# Substitutions in a minibinder against a gamma-butyrobetaine hydroxylase-like domain

The surface this binder covers is made mostly of loops, with smaller contributions from strands and helices. It belongs to the gamma-butyrobetaine hydroxylase-like N-terminal domain-containing protein from the Terrabacteria group.

Target sequence: MADVFHRPTGWRILAERRVFEMTWDDAQVSEYAWEPFRRACPCAYCAGEGAYKGNVSADTTFTEKQTELKEVYAVGRYGLTPEWDDGHDTGIYTFKMLRRAAGLE

Starting minibinder, 88 residues: SKRKKYVNAIIELLRRWKKRAEKEGIPFSIFFLNRAFGIKGLLRKMGLSDKEVKEIYDRIMKGVEELIEQGKPEFTADDVIKIVKKLQ

The two are predicted to dock like this:
Amino acid sequence: MADVFHRPTGWRILAERRVFEMTWDDAQVSEYAWEPFRRACPCAYCAGEGAYKGNVSADTTFTEKQTELKEVYAVGRYGLTPEWDDGHDTGIYTFKMLRRAAGLE
Amino acid sequence: SKRKKYVNAIIELLRRWKKRAEKEGIPFSIFFLNRAFGIKGLLRKMGLSDKEVKEIYDRIMKGVEELIEQGKPEFTADDVIKIVKKLQ
Repeated sequence: MADVFHRPTGWRILAERRVFEMTWDDAQVSEYAWEPFRRACPCAYCAGEGAYKGNVSADTTFTEKQTELKEVYAVGRYGLTPEWDDGHDTGIYTFKMLRRAAGLE
Repeated sequence: SKRKKYVNAIIELLRRWKKRAEKEGIPFSIFFLNRAFGIKGLLRKMGLSDKEVKEIYDRIMKGVEELIEQGKPEFTADDVIKIVKKLQ
């Protein structure tokens, strides 16, 4: 079947549940717990790239600030960047990645 | 020359990133911004000092930031290659 590109209609930081929530143009809702969300960061600092070794793995023990979601910014029409309390803000999560991670693709 | 070698290596990396971004179906600009630290890894592997790596990386990223500020946030691999060629 052909892929259909979906876009978010909104998102929220649900601090009491430590969840990032997204709503989509097909009326789906997805939730991302903060720690797994940080662990999935696609940036080279976290995930690595070529000769640059990443700093985050399944075994990484995060500090509290590293998994405290502070803010989320849109990046063009293709993704978003979370800003964490430790100042980390270099990961751009595409909407396609986020839908796949939530089982919506 | 040393400069020609690392400039050519960065250009080759950018071409590989272009192909990977196309395969994944995402804009090159997003792919690049996620992976830009990979340039540091490449340069260190080639034996450049931390000072040289920082200088080269910062010059590339400043050129990219200028593209974004001038209204080209969806810059291409060719745009970054042009920036890198100016390091020669």

Binder helix 2 lies across target V75, Y78 and I92 and along the stretch from C43 to Y52, while helix 1 reaches target E49. All structures here are predicted, and every change in binding is computed from them rather than measured. Each candidate is compared with the reference, the best design so far, which at first is the starting design.

## W17K and P27L

Computed for W17K with P27L: much weaker binding to the target. In the reference, W17 on binder helix 1 rests against target E49 and hydrogen-bonds to it, while binder loop residue P27 lies against target Y78. The candidate has no reliable bound structure. Losing either the broad indole ring or proline's backbone restraint could be costly, but the pair cannot tell us which matters.

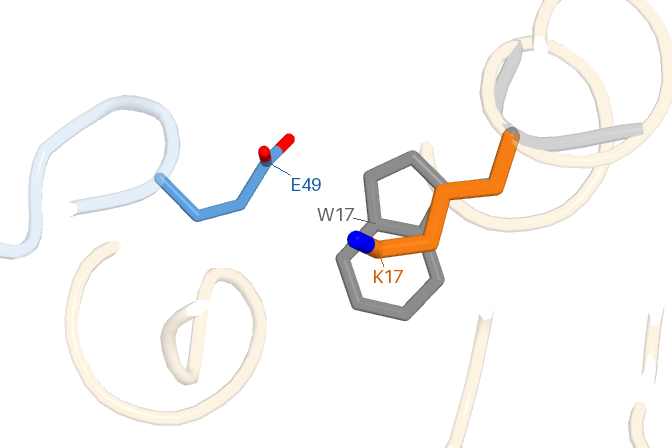
W17K near target E49, with the candidate overlaid on the reference pose, the old side chain gray, the new one orange and the target residue blue. Only one of the repeated predictions is pictured each time, with dashes for its possible hydrogen bonds; some don't hold up in repeat predictions, and the text doesn't count them.

## I30A

Predicted binding deteriorates sharply after I30A. On binder helix 2, I30 nestles among target V75, Y78 and I92. With alanine there, the binder cannot be placed with confidence. A methyl group is probably too small to cover this hydrophobic patch.

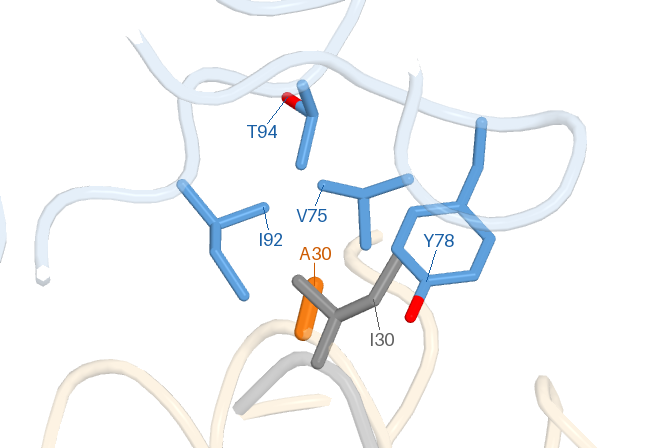
I30A with target V75, Y78, I92 and T94.

## A36P and K82E

For A36P with K82E, the predicted verdict is strongly unfavorable. Neither A36 on binder helix 2 nor K82 on helix 4 touches the target steadily, yet the bound arrangement becomes uncertain. Proline lacks the amide hydrogen needed for helical hydrogen bonding and may distort the main contact helix, although the charge reversal could also contribute.

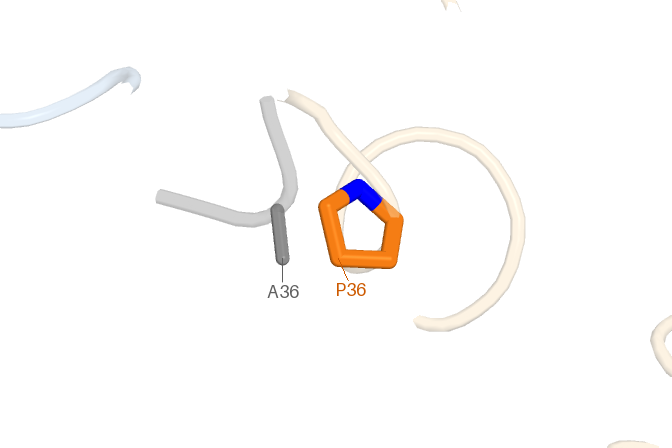
A36P, with no target residue near enough to draw.

## E24Y

Computed for E24Y: far weaker binding. E24, on binder helix 1, only grazes target K96, and the tyrosine candidate yields no trustworthy complex. The negative charge may be useful near that lysine, or the ring may fit poorly, but so faint a contact does not explain so large a loss.

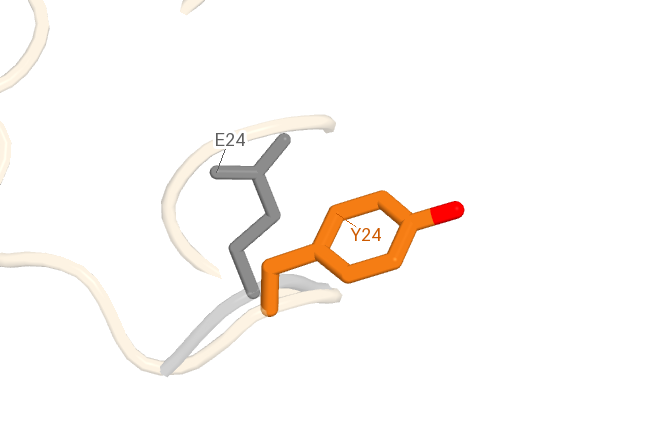
E24Y overlaid on the reference pose, with no target residue near enough to draw.

## G41L

Modelled binding deteriorates greatly after G41L. Binder G41, on helix 2, sits just within reach of target A51 and Y52. Leucine adds a branched side chain where there was none, and the binder's placement becomes unreliable. Crowding against this target loop is a plausible cause.

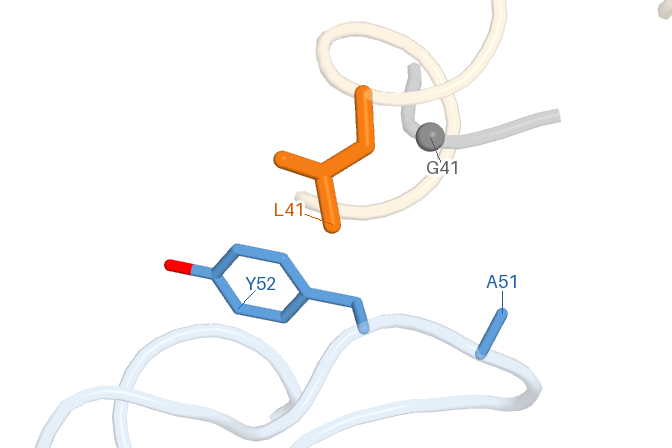
G41L beside target A51 and Y52.

## N34M

Looking at N34M, the computed verdict is strongly unfavorable. N34 on binder helix 2 fits against target C43 and I92 and hydrogen-bonds to the I92 backbone, while its own backbone bonds to that of target A44. Methionine gives no dependable complex. It could offer nonpolar contact, but it lacks the side-chain amide that probably anchors this position to the target backbone.

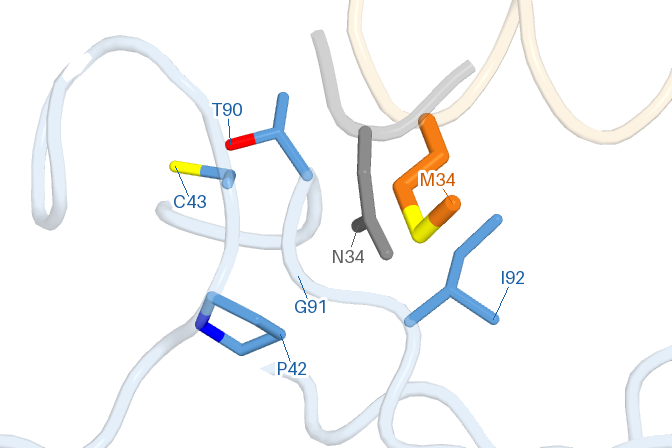
N34M with target P42, C43, T90, G91 and I92.

## G41L and E65R

Computed for G41L with E65R: weaker binding. Binder L41 now presses against target Y52, and position 65, on helix 3, has no lasting target contact before or after. Elsewhere, binder E74 gains packing with target Y78, but binder W17 and K45 lose theirs with target E49 and A51, respectively.

Leucine may shift the binder, so that a local gain costs contacts farther away. The contacts do not explain why the loss is milder than with G41L alone.

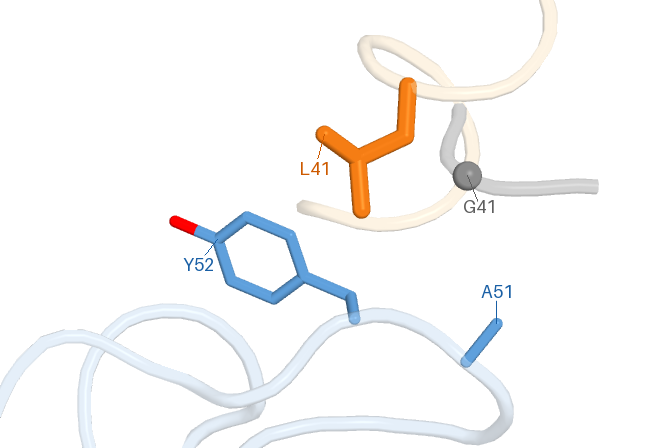
G41L in the double substitution, with target A51 and Y52.

## W17H

Predicted binding deteriorates after W17H. Histidine keeps the hydrogen bond to target E49 but loses the packing that tryptophan supplies. This suggests that the large ring surface contributes something beyond the hydrogen bond.

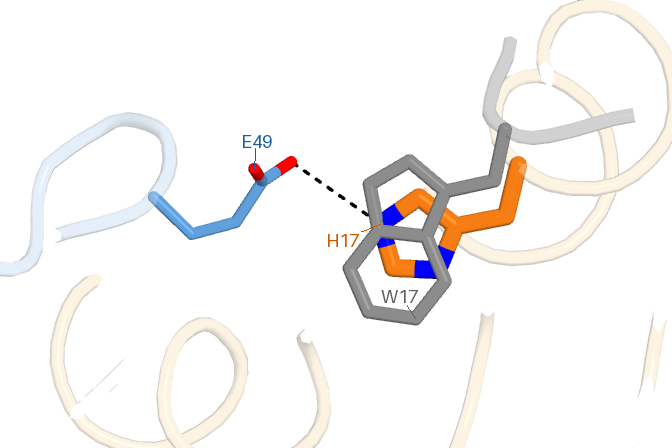
W17H beside target E49.

## P27F and I30F

For P27F with I30F, the modelled verdict is strongly unfavorable. Binder P27 and I30 share target Y78 in the reference, with I30 also meeting V75 and I92. No credible pose emerges with the phenylalanines. They are hydrophobic, but perhaps too bulky for this patch, and their separate effects are unknown.

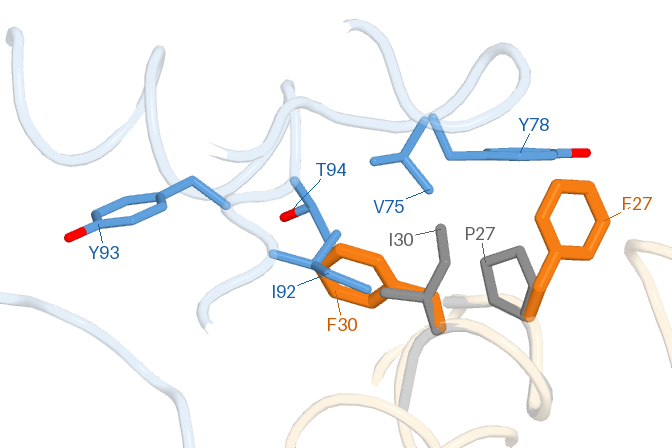
P27F and I30F overlaid on the reference pose, with target V75, Y78, I92, Y93 and T94.

## P27L and N34M

Computed for P27L with N34M: much weaker binding. The binder gives up both the proline against target Y78 and the amide at target I92, and its position is left unresolved. N34M alone already produces a large predicted loss, so we learn little about P27L.

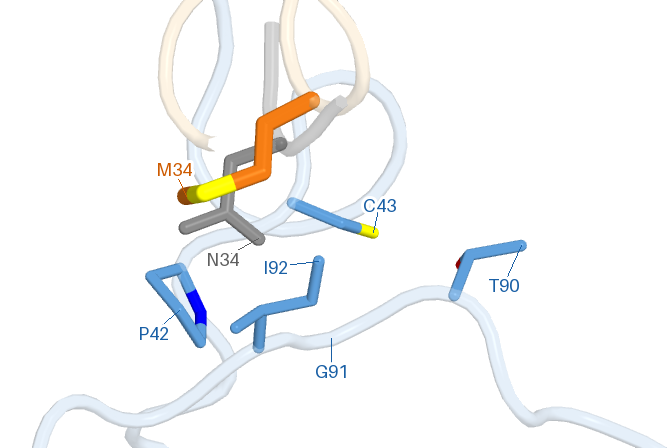
N34M in the double substitution, with target P42, C43, T90, G91 and I92.

## R35K

Predicted binding improves after R35K. On binder helix 2, R35 lies against target E49 and forms a salt bridge with it. Lysine retains the packing and the positive charge, but not the bridge. Its slimmer end may fit this loop more easily, though the contacts alone do not account for the gain. R35K is carried forward in the new reference.

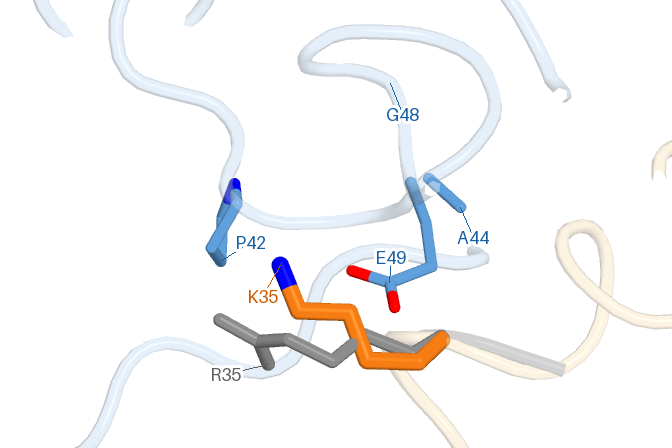
R35K with target P42, A44, G48 and E49.

## K35Q and G41V

Looking at K35Q with G41V, the predicted verdict is strongly unfavorable. Glutamine removes a positive charge beside target E49, and valine adds bulk near target A51 and Y52. The complex is too uncertain to show new contacts. The result agrees with the crowding suspected for G41L, but either substitution could be responsible.

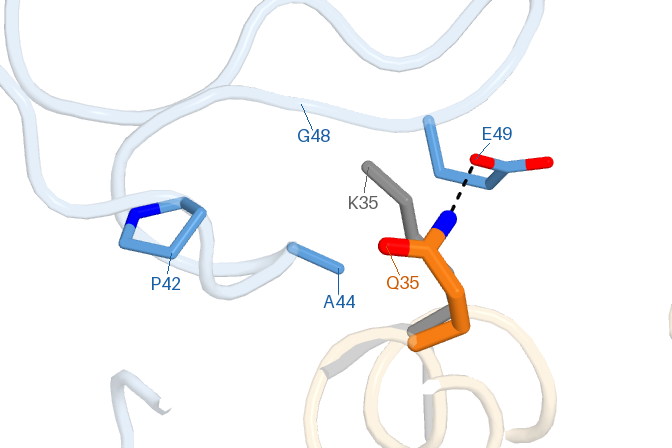
K35Q with target P42, A44, G48 and E49.

## R20P and N34Q

Computed for R20P with N34Q: far weaker binding. Proline removes the salt bridge from binder R20 to target E49 and may disrupt helix 1. Glutamine keeps an amide at binder position 34, but its extra carbon could misalign the hydrogen bond to target I92. With both changed and no reliable structure, these explanations cannot be separated.

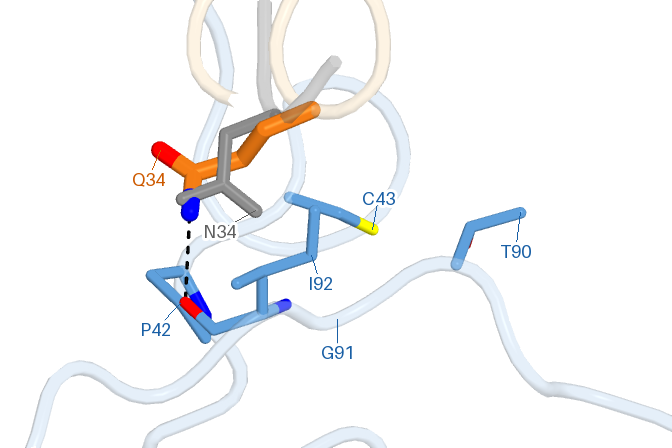
N34Q with target P42, C43, T90, G91 and I92.

## E74D

Modelled binding remains comparable after E74D. Binder loop residue E74 only brushes target Y78, and the shorter aspartate keeps the charge while making no persistent contact. This peripheral touch seems to matter little. The reference keeps E74.

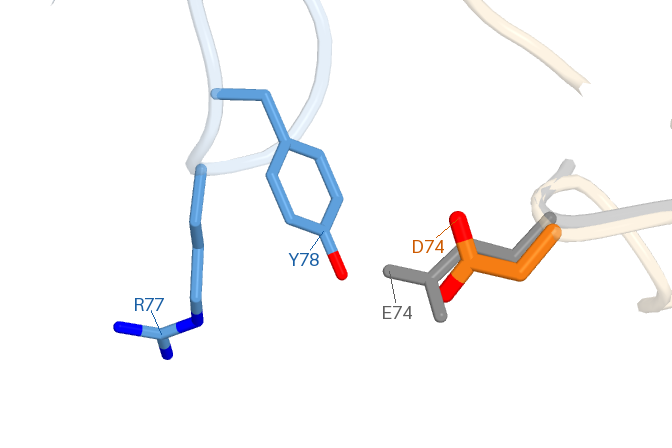
E74D near target R77 and Y78.

## K45I

For K45I, the computed verdict is unfavorable. Both lysine and isoleucine at this site on binder helix 2 lie against target A51, so the contacts leave the loss unexplained. Lysine's charge or flexible reach may suit the site better than a short, branched hydrocarbon.

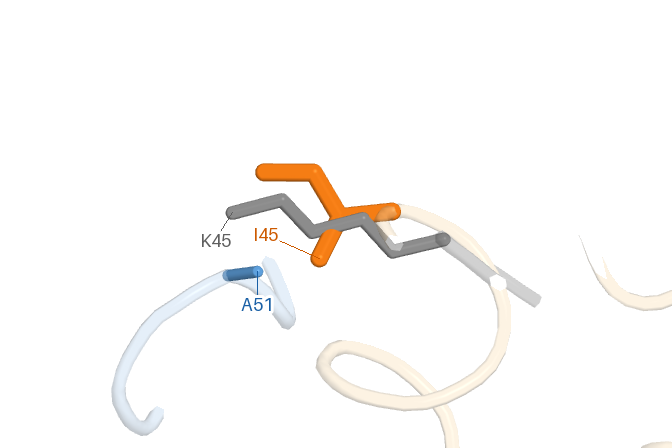
K45I beside target A51.

## K35H and F37H

Computed for K35H with F37H: weaker binding. Binder H35 stays against target E49 and adds a hydrogen bond to it. Further along helix 2, H37 meets target A44, Y45 and Y52, just as F37 does in the reference. An added hydrogen bond is therefore no guarantee of a better prediction.

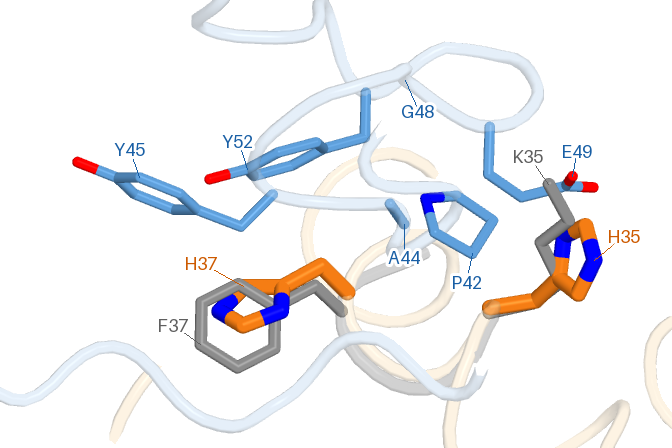
K35H and F37H with target P42, A44, Y45, G48, E49 and Y52.

## F37H

Predicted binding deteriorates after F37H alone. The ring still touches target A44, Y45 and Y52, so the likely difference is the quality of contact: histidine is smaller and more polar than phenylalanine, and may suit these tyrosines less well. F37H could account for the preceding loss, leaving the effect of K35H unsettled.

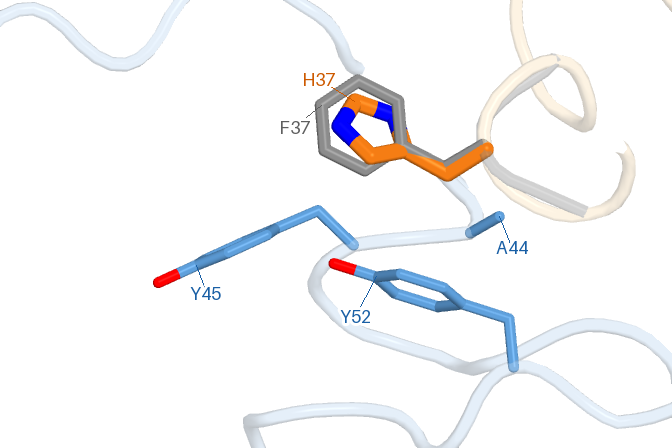
F37H with target A44, Y45 and Y52.

## K2R and K40I

Looking at K2R with K40I, the predicted verdict is favorable. On binder helix 2, K40 scarcely reaches target Y52, whereas I40 settles against it, offering nonpolar surface to the aromatic side chain. Position 2, on helix 1, makes no sustained target contact with either residue. K40I is thus the likelier cause, though it is not tested alone. Both substitutions are carried forward.

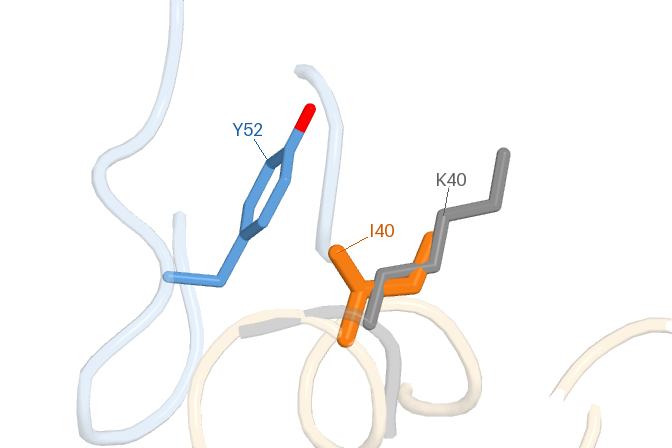
K40I beside target Y52.

## The final design: K2R, R35K and K40I

The best design has this sequence: SRRKKYVNAIIELLRRWKKRAEKEGIPFSIFFLNKAFGIIGLLRKMGLSDKEVKEIYDRIMKGVEELIEQGKPEFTADDVIKIVKKLQ

It is predicted to bind far better than the starting design, and its interface is modelled with confidence. In this complex, binder K35 also hydrogen-bonds to the backbone of target P42, and binder E24 is linked to target K96 by a backbone hydrogen bond.

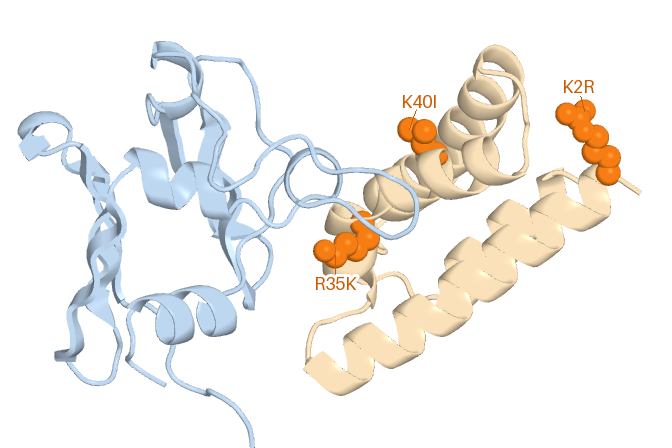
The final complex, with the target pale blue, the binder pale orange and the side chains that differ from the start as orange spheres.

## What this target wants from a binder

The predictions favor a helix that presents hydrophobic side chains on either side of a polar anchor. On one side, binder I30 fits target V75, Y78 and I92, supported by binder P27 and L33. In the middle, binder N34 offers a short amide to the backbone of target I92. On the other side, binder F37 supplies a nonpolar ring for target Y45 and Y52, probably helped by isoleucine at position 40.

Around target E49, the favored binder has a large hydrogen-bonding ring at W17, a salt bridge from R20, and lysine in preference to arginine at position 35. It also retains E24 and K45, and keeps position 41 small.

The predictions argue against shrinking binder I30 or W17, removing the N34 amide, making F37 polar, or adding bulk at G41. Prolines in the contact helices and aromatic rings at positions 27 and 30 also look risky, although that evidence comes only from paired substitutions.